Substitutions in an antibody Fv against an Actinomadura sulfotransferase

The target was a sulfotransferase family protein from Actinomadura, possibly a single domain of it.

Target sequence: MNGLARSGTSTLIKRLLNGLQADFPGWSIARECSGRWVAKRCGWGALYGQSAAELRNRLDRFTGSEDAR

Starting heavy (HC) and light (LC) variable domains, each numbered sequentially: VH: QVQLQQSGPELEKPGASVKISCKASGYTFTRSAYNWVKQSHGKSLEWIGLITSSGSFISYNQKFRGKATLTVDKSSSTAYMDLLSLTSEDSAVYFCARKDLKDDEAEYWGSGTPVTVSS VL: DIELTQSPAIMSASPGEKVTMTCSASSSVEHVHWYQQKSGTSPKRWIYDTSKLASGVPGRFSGSGSGNSYSLTISSVEAEDDATYYCQQALDFPFTFGSGTKVEIK

Predicted complex (target, then binder):
Amino acid sequence: MNGLARSGTSTLIKRLLNGLQADFPGWSIARECSGRWVAKRCGWGALYGQSAAELRNRLDRFTGSEDAR
Amino acid sequence: QVQLQQSGPELEKPGASVKISCKASGYTFTRSAYNWVKQSHGKSLEWIGLITSSGSFISYNQKFRGKATLTVDKSSSTAYMDLLSLTSEDSAVYFCARKDLKDDEAEYWGSGTPVTVSS
Amino acid sequence: DIELTQSPAIMSASPGEKVTMTCSASSSVEHVHWYQQKSGTSPKRWIYDTSKLASGVPGRFSGSGSGNSYSLTISSVEAEDDATYYCQQALDFPFTFGSGTKVEIK
């Protein structure tokens, strides 16, 4: 099931990237070739995660959302 | 309009600890972060770390792990840095600097806290 | 850690001269930021995002560069420009500063 799994994984990754980018518009969000997720904001450093969910948690903690987006 | 007032100069003996404060005034309610910077006499600037105003995110320069501890008191809009187990190498001026997430162009600096550790 | 190397460490200039200082990064940093520090004072952000002047900074200052090579230029120095200038990267933790360029006005 390699082709199907890879195709589904790629679509899921694109959706997750788009979601993160929409929720954190001041940040540049990417997934590196290694599979590491990264968010960069000029002057504010870079945040890393092993998954989209981990990166989102760090983005939420960093931005100090007012307990709600 | 944000002003950062740092605590006054410290003179300490080796092995002591010191707590430096950085109080923000003119601050209403913003998401921000405090950076702490060390400057030894006649030397360059060293970044110690960053703490968000909520305290929910902290990043340390690994060189200062175990030496510096960053905290915030949200109710008084004050950031703190504890320096532990002081040596003469810790003698420096320590600056706090604050940036707001809503205004990337705004950056405010305290006047610095000199720390002198007697040899 | 991303290391920033500034050159020269010290320079002298007469009023009206053009001066240029450089900041070289050990890896690509997208932008550098420049701080001016006068003796006995805190640093002031002077140029941010490589080329944008902070509020109140005279137009004789400019910044340029990309990747790992950046510069700050003063087109015609004035006595008030006597200071040390530091570059900084804030792309990744830990943030790092260059060792500074001290500009002495004759």

Binding was never measured, and every structure and outcome here is a computed prediction.

The first mutant was LC A90V, in CDR-L3. The alanine packed against target G43 and shared a backbone hydrogen bond with G45. For this variant, predicted binding deteriorated sharply. No reliable complex emerged, perhaps because a branched side chain did not fit where the two backbones met.

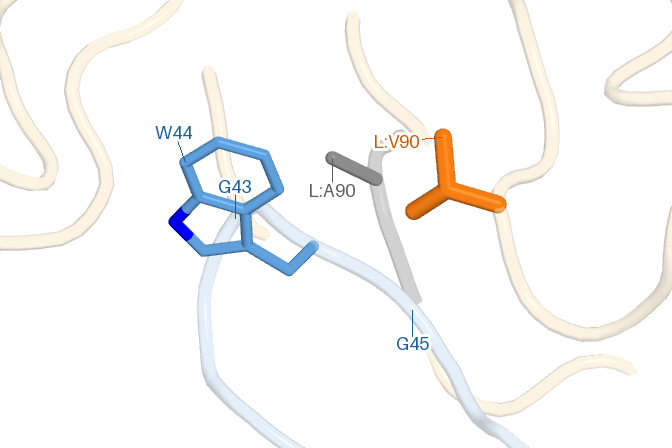
LC A90V near target G43, W44 and G45, with the old side chain gray, the new one orange and target residues blue. In every panel, a dashed line is a polar contact in that particular model; only those that persist from model to model count as bonds in the text.

LC D49K reversed the charge of a CDR-L2 residue lying against target C42. Compared with the working design, still the starting sequence, it was predicted to preserve affinity. Lysine made the same contact, so charge apparently mattered little here. D49 was retained.

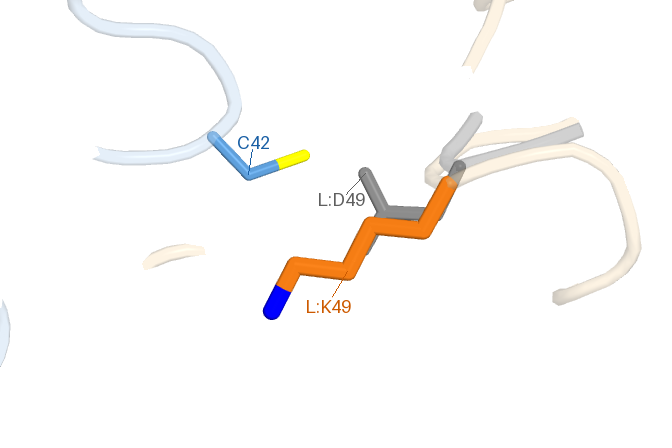
LC D49K beside target C42.

LC A90Y put an aromatic ring on the residue facing target G43 and G45. The model suggested that affinity ended up far lower, and it could not place the antibody with confidence. Together with valine, this implied little room for anything larger than alanine.

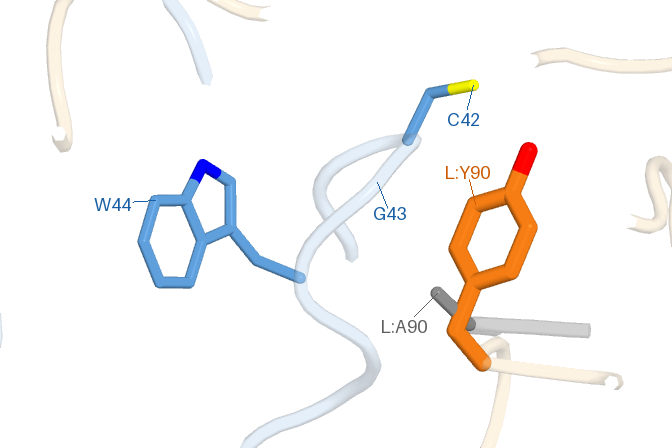
LC A90Y with target C42, G43 and W44.

HC D104Q neutralized a CDR-H3 aspartate that formed a salt bridge with target R41. Once it was in the sequence, expected affinity was lower. The bound arrangement became uncertain. Glutamine can form hydrogen bonds but cannot balance arginine's charge, which probably explained the loss.

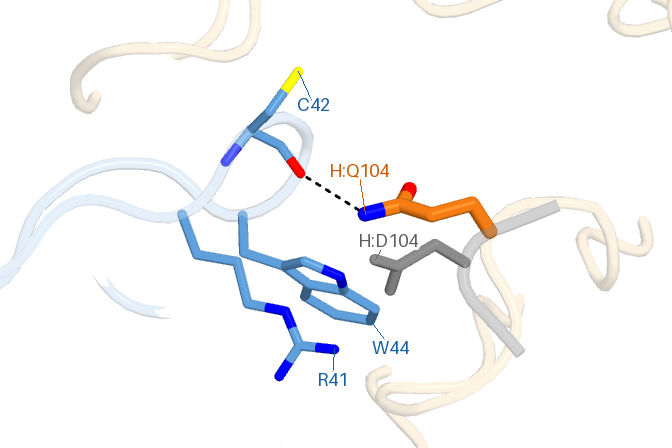
HC D104Q with target R41, C42 and W44.

HC L101M changed a CDR-H3 leucine that packed on target W44 and T63 and hydrogen-bonded to R41 through its backbone. It appeared favorable to predicted binding, and this mutant became the working design. Methionine kept the R41 and W44 contacts and lay against F62 in place of T63, while LC A90 gained a backbone bond to target G43. A flexible, unbranched side chain may have settled better against the two aromatic rings.

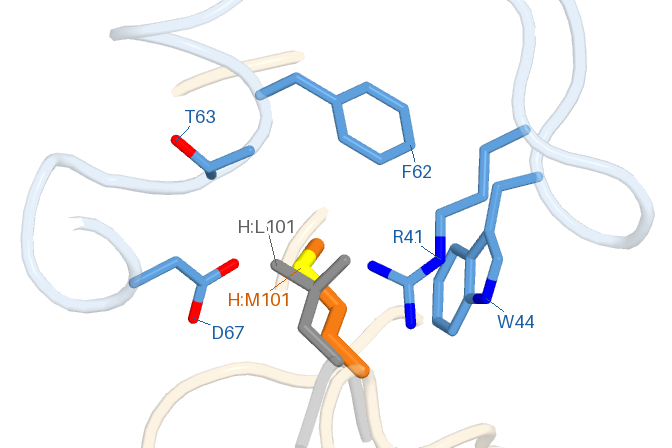
HC L101M among target R41, W44, F62 and T63.

HC R31Y/K99H and LC H31T were made together. HC R31 had a salt bridge to target E66 and a hydrogen bond to the T63 backbone. HC K99 bonded to the G43 backbone and packed on W44, and LC H31 touched C42. With all three in place, the modelled antibody bound far worse. No dependable pose remained. Losing two long, basic hydrogen-bond donors could have been costly, but no substitution was tested alone.

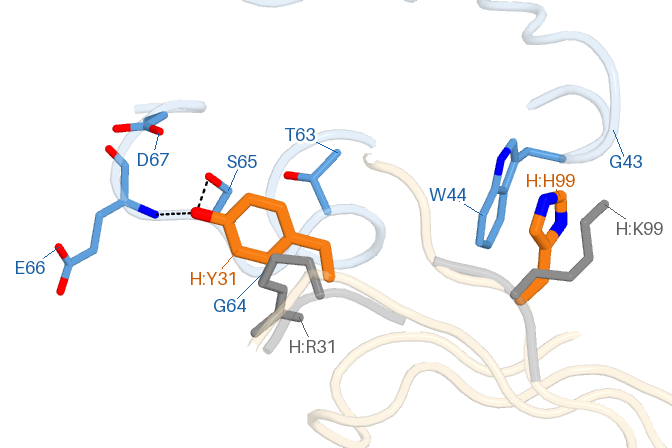
HC R31Y/K99H with target G43, W44, T63 and E66.

HC S56D altered a CDR-H2 serine that rested on target R61 and hydrogen-bonded to its backbone. For this variant, predicted binding persisted about unchanged, and it was not adopted. Aspartate still touched R61, bonding through its own backbone, but formed no salt bridge. Placing an acid beside an arginine evidently did not guarantee pairing.

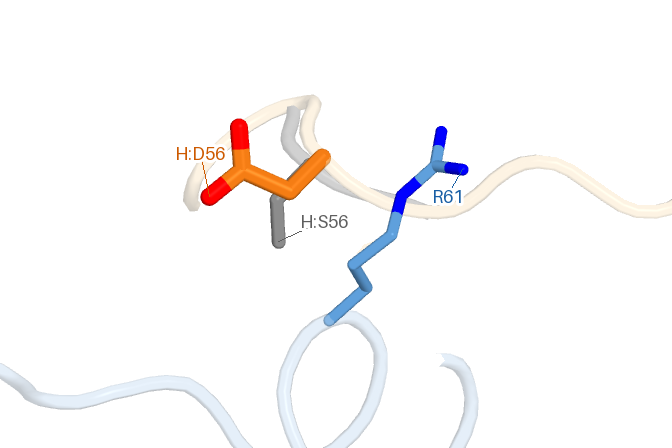
HC S56D beside target R61.

LC L91F enlarged a CDR-L3 residue that packed on target K40 and shared a backbone bond with A46. It was predicted to leave affinity similar, so leucine stayed. Phenylalanine still lay on K40, and LC D49 picked up contact with C42, while the A46 bond and the bond from LC A90 to G43 disappeared. This position seemed to have room for a ring.

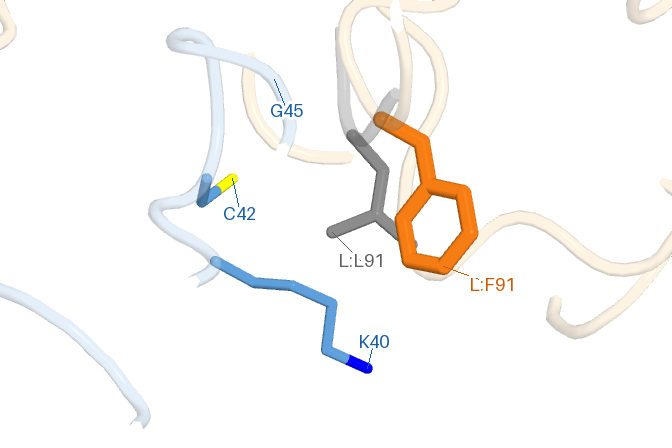
LC L91F with target K40, C42 and G45.

The next mutant combined HC S56A/D100E with LC D92E. HC S56 contacted target R61, HC D100 only grazed W44, and LC D92 packed on and hydrogen-bonded to Y48. The model suggested higher affinity, and all three were carried forward. A56 kept the packing without the hydrogen bond, E100 remained peripheral, and HC A33 lost contact with W44. The longer LC E92 kept the Y48 bond and reached target K40 to form a salt bridge. That reach may have helped, although the gain belonged to the set.

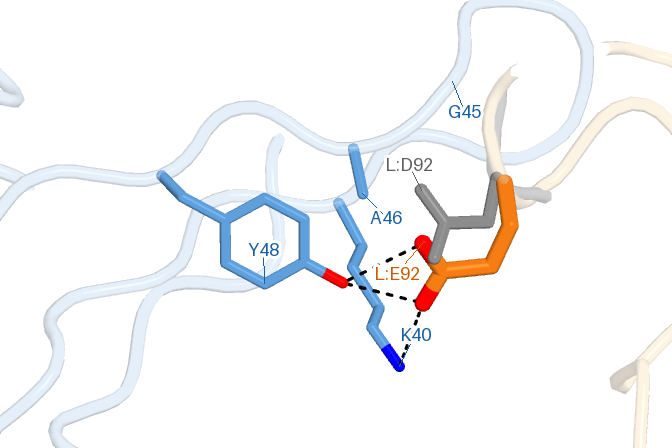
LC D92E with target K40, G45, A46 and Y48.

LC L91D replaced the leucine, now lying on target K40 and C42, with an acid. Afterward, expected affinity was essentially unchanged, and leucine was again retained. Aspartate kept only the backbone bond to A46. LC E92 lost its salt bridge and LC A90 lost backbone bonds to G43 and W44, while HC A33 regained W44. The contacts did not explain this tolerance, but it cautioned against treating the K40 salt bridge as essential.

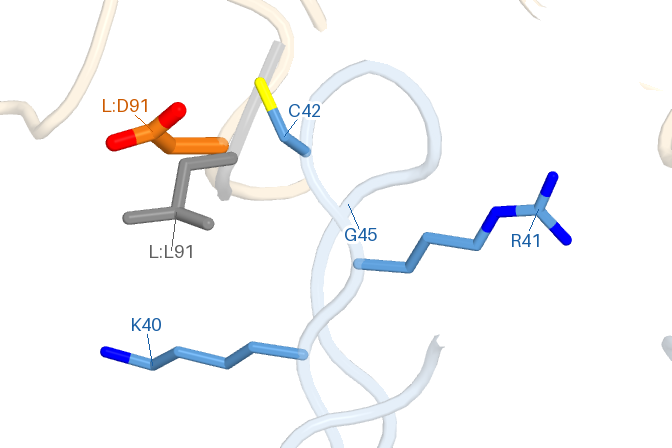
LC L91D with target K40, R41, C42 and G45.

HC R31N/S54G/M101F changed all three heavy-chain CDRs. R31 bonded to the target T63 backbone and touched S65, S54 lay against E66, and M101 packed on W44, F62 and T63. The combination appeared strongly unfavorable to predicted binding. N31 merely brushed T63 and G64, and G54 made no lasting contact, whereas F101 kept methionine's contacts. A weakened hold on target residues 63 to 66 was a plausible cause, though a poorly fitting phenylalanine could not be excluded.

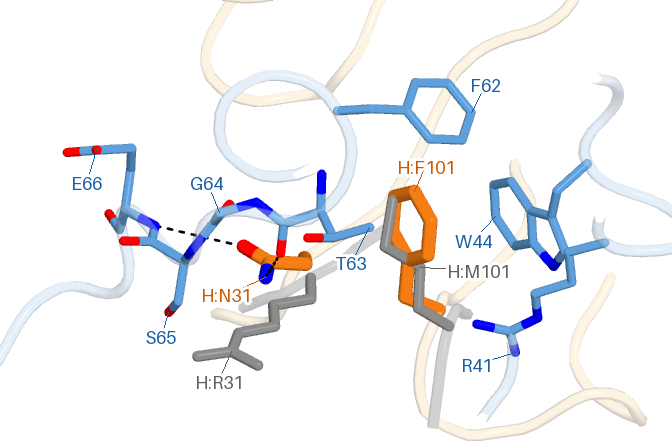
HC R31N/M101F with target W44, F62, T63, G64 and S65.

HC F57Y added a hydroxyl to a CDR-H2 ring packed on target L47, R61 and F62. With it in place, the modelled antibody bound about equally well, and F57 was kept. Tyrosine preserved those contacts and reached R58, while HC S53 and R98 engaged target E66. The shared ring probably supplied what mattered.

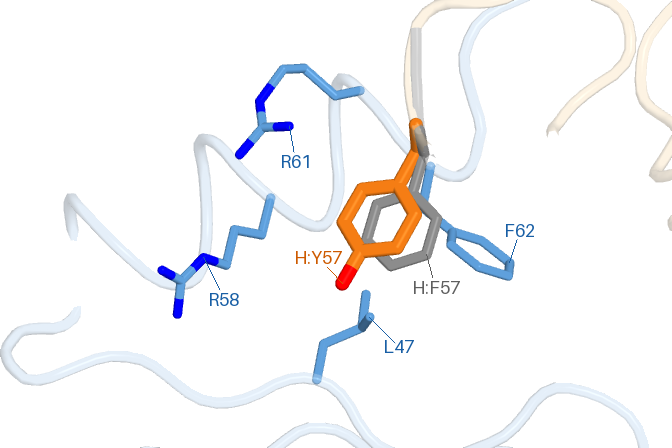
HC F57Y with target L47, R58, R61 and F62.

HC F57D exchanged that same ring, with its L47, R61 and F62 contacts, for a small acid. For this variant, predicted binding deteriorated. Aspartate formed salt bridges with target R58 and R61, and a few contacts appeared elsewhere, but L47 packing vanished, as did the bond from LC E92 to Y48. Ion pairs, which must compete with water, apparently could not replace an aromatic ring on this hydrophobic patch.

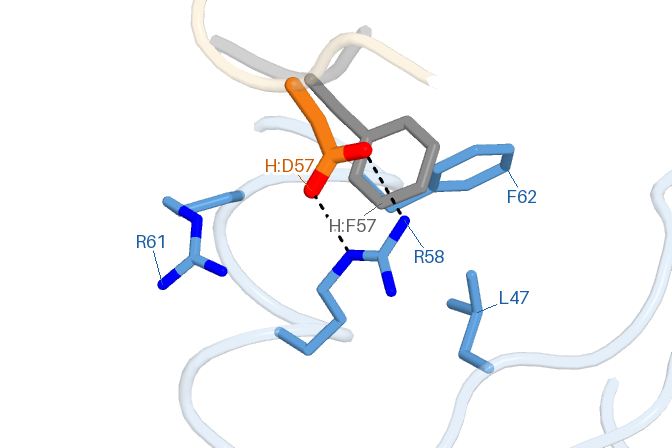
HC F57D with target L47, R58, R61 and F62.

HC T52S removed a methyl group from a CDR-H2 residue packed on target F62. It was predicted to preserve affinity and was not taken forward. Serine only skimmed R61 and F62, while HC S53 and R98 gained contacts with E66. Either the lost packing was minor or those gains offset it.

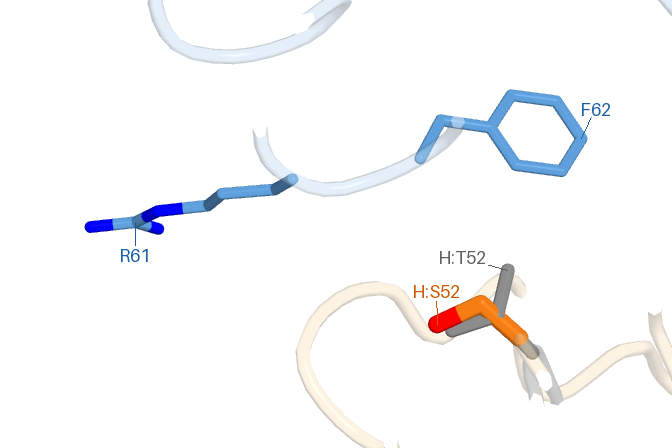
HC T52S near target R61 and F62.

HC K102D reversed the charge of a CDR-H3 residue with no persistent target contact. The model suggested that affinity rose, and the substitution was kept. Aspartate also stayed clear of the target. Elsewhere, HC Y27 bonded to target E66 and HC A33 regained W44, although HC R31 came close to the like-charged R41. Direct contacts did not explain the gain, which may have reflected loop shape or longer-range attraction to target K40 and R41.

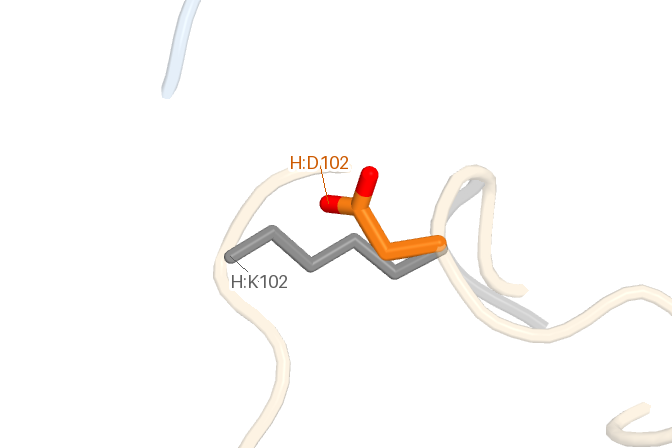
HC K102D, with no target residue near enough to be drawn.

The best design carried HC S56A/D100E/L101M/K102D and LC D92E. Its modelled interface was confident, and it was predicted to bind far better than the starting antibody.

Final sequence: VH: QVQLQQSGPELEKPGASVKISCKASGYTFTRSAYNWVKQSHGKSLEWIGLITSSGAFISYNQKFRGKATLTVDKSSSTAYMDLLSLTSEDSAVYFCARKEMDDDEAEYWGSGTPVTVSS VL: DIELTQSPAIMSASPGEKVTMTCSASSSVEHVHWYQQKSGTSPKRWIYDTSKLASGVPGRFSGSGSGNSYSLTISSVEAEDDATYYCQQALEFPFTFGSGTKVEIK

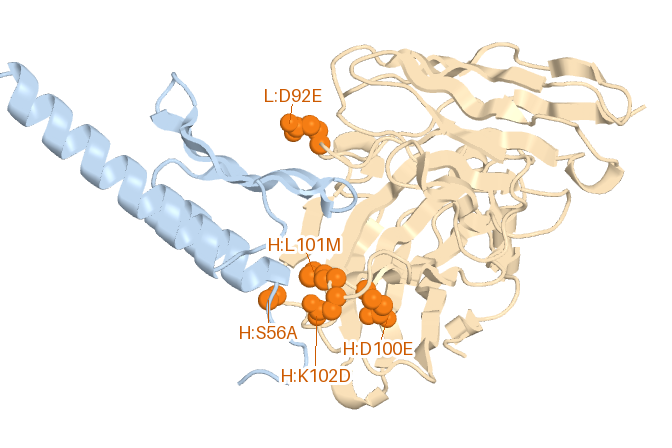
The final complex, with the target pale blue, the antibody pale orange and side chains that differ from the start as orange spheres.

For this target, the predictions favored a small residue at LC 90, where the backbone paired with target G43 to G45, and an acid at HC 104 facing R41. They favored an aromatic ring at HC 57 over target L47 and F62, and methionine over leucine at HC 101 against W44 and F62. Aspartate was preferred to lysine at HC 102, despite making no direct contact.

Support was weaker for HC R31 and K99, which donated hydrogen bonds to the target backbone, and for LC E92 near K40 and Y48, because these were changed only in combinations. LC 49 and 91 and HC 52 and 56 tolerated the substitutions tried. The predictions argued against adding bulk at LC 90, neutralizing HC 104, or trading the ring at HC 57 for salt bridges.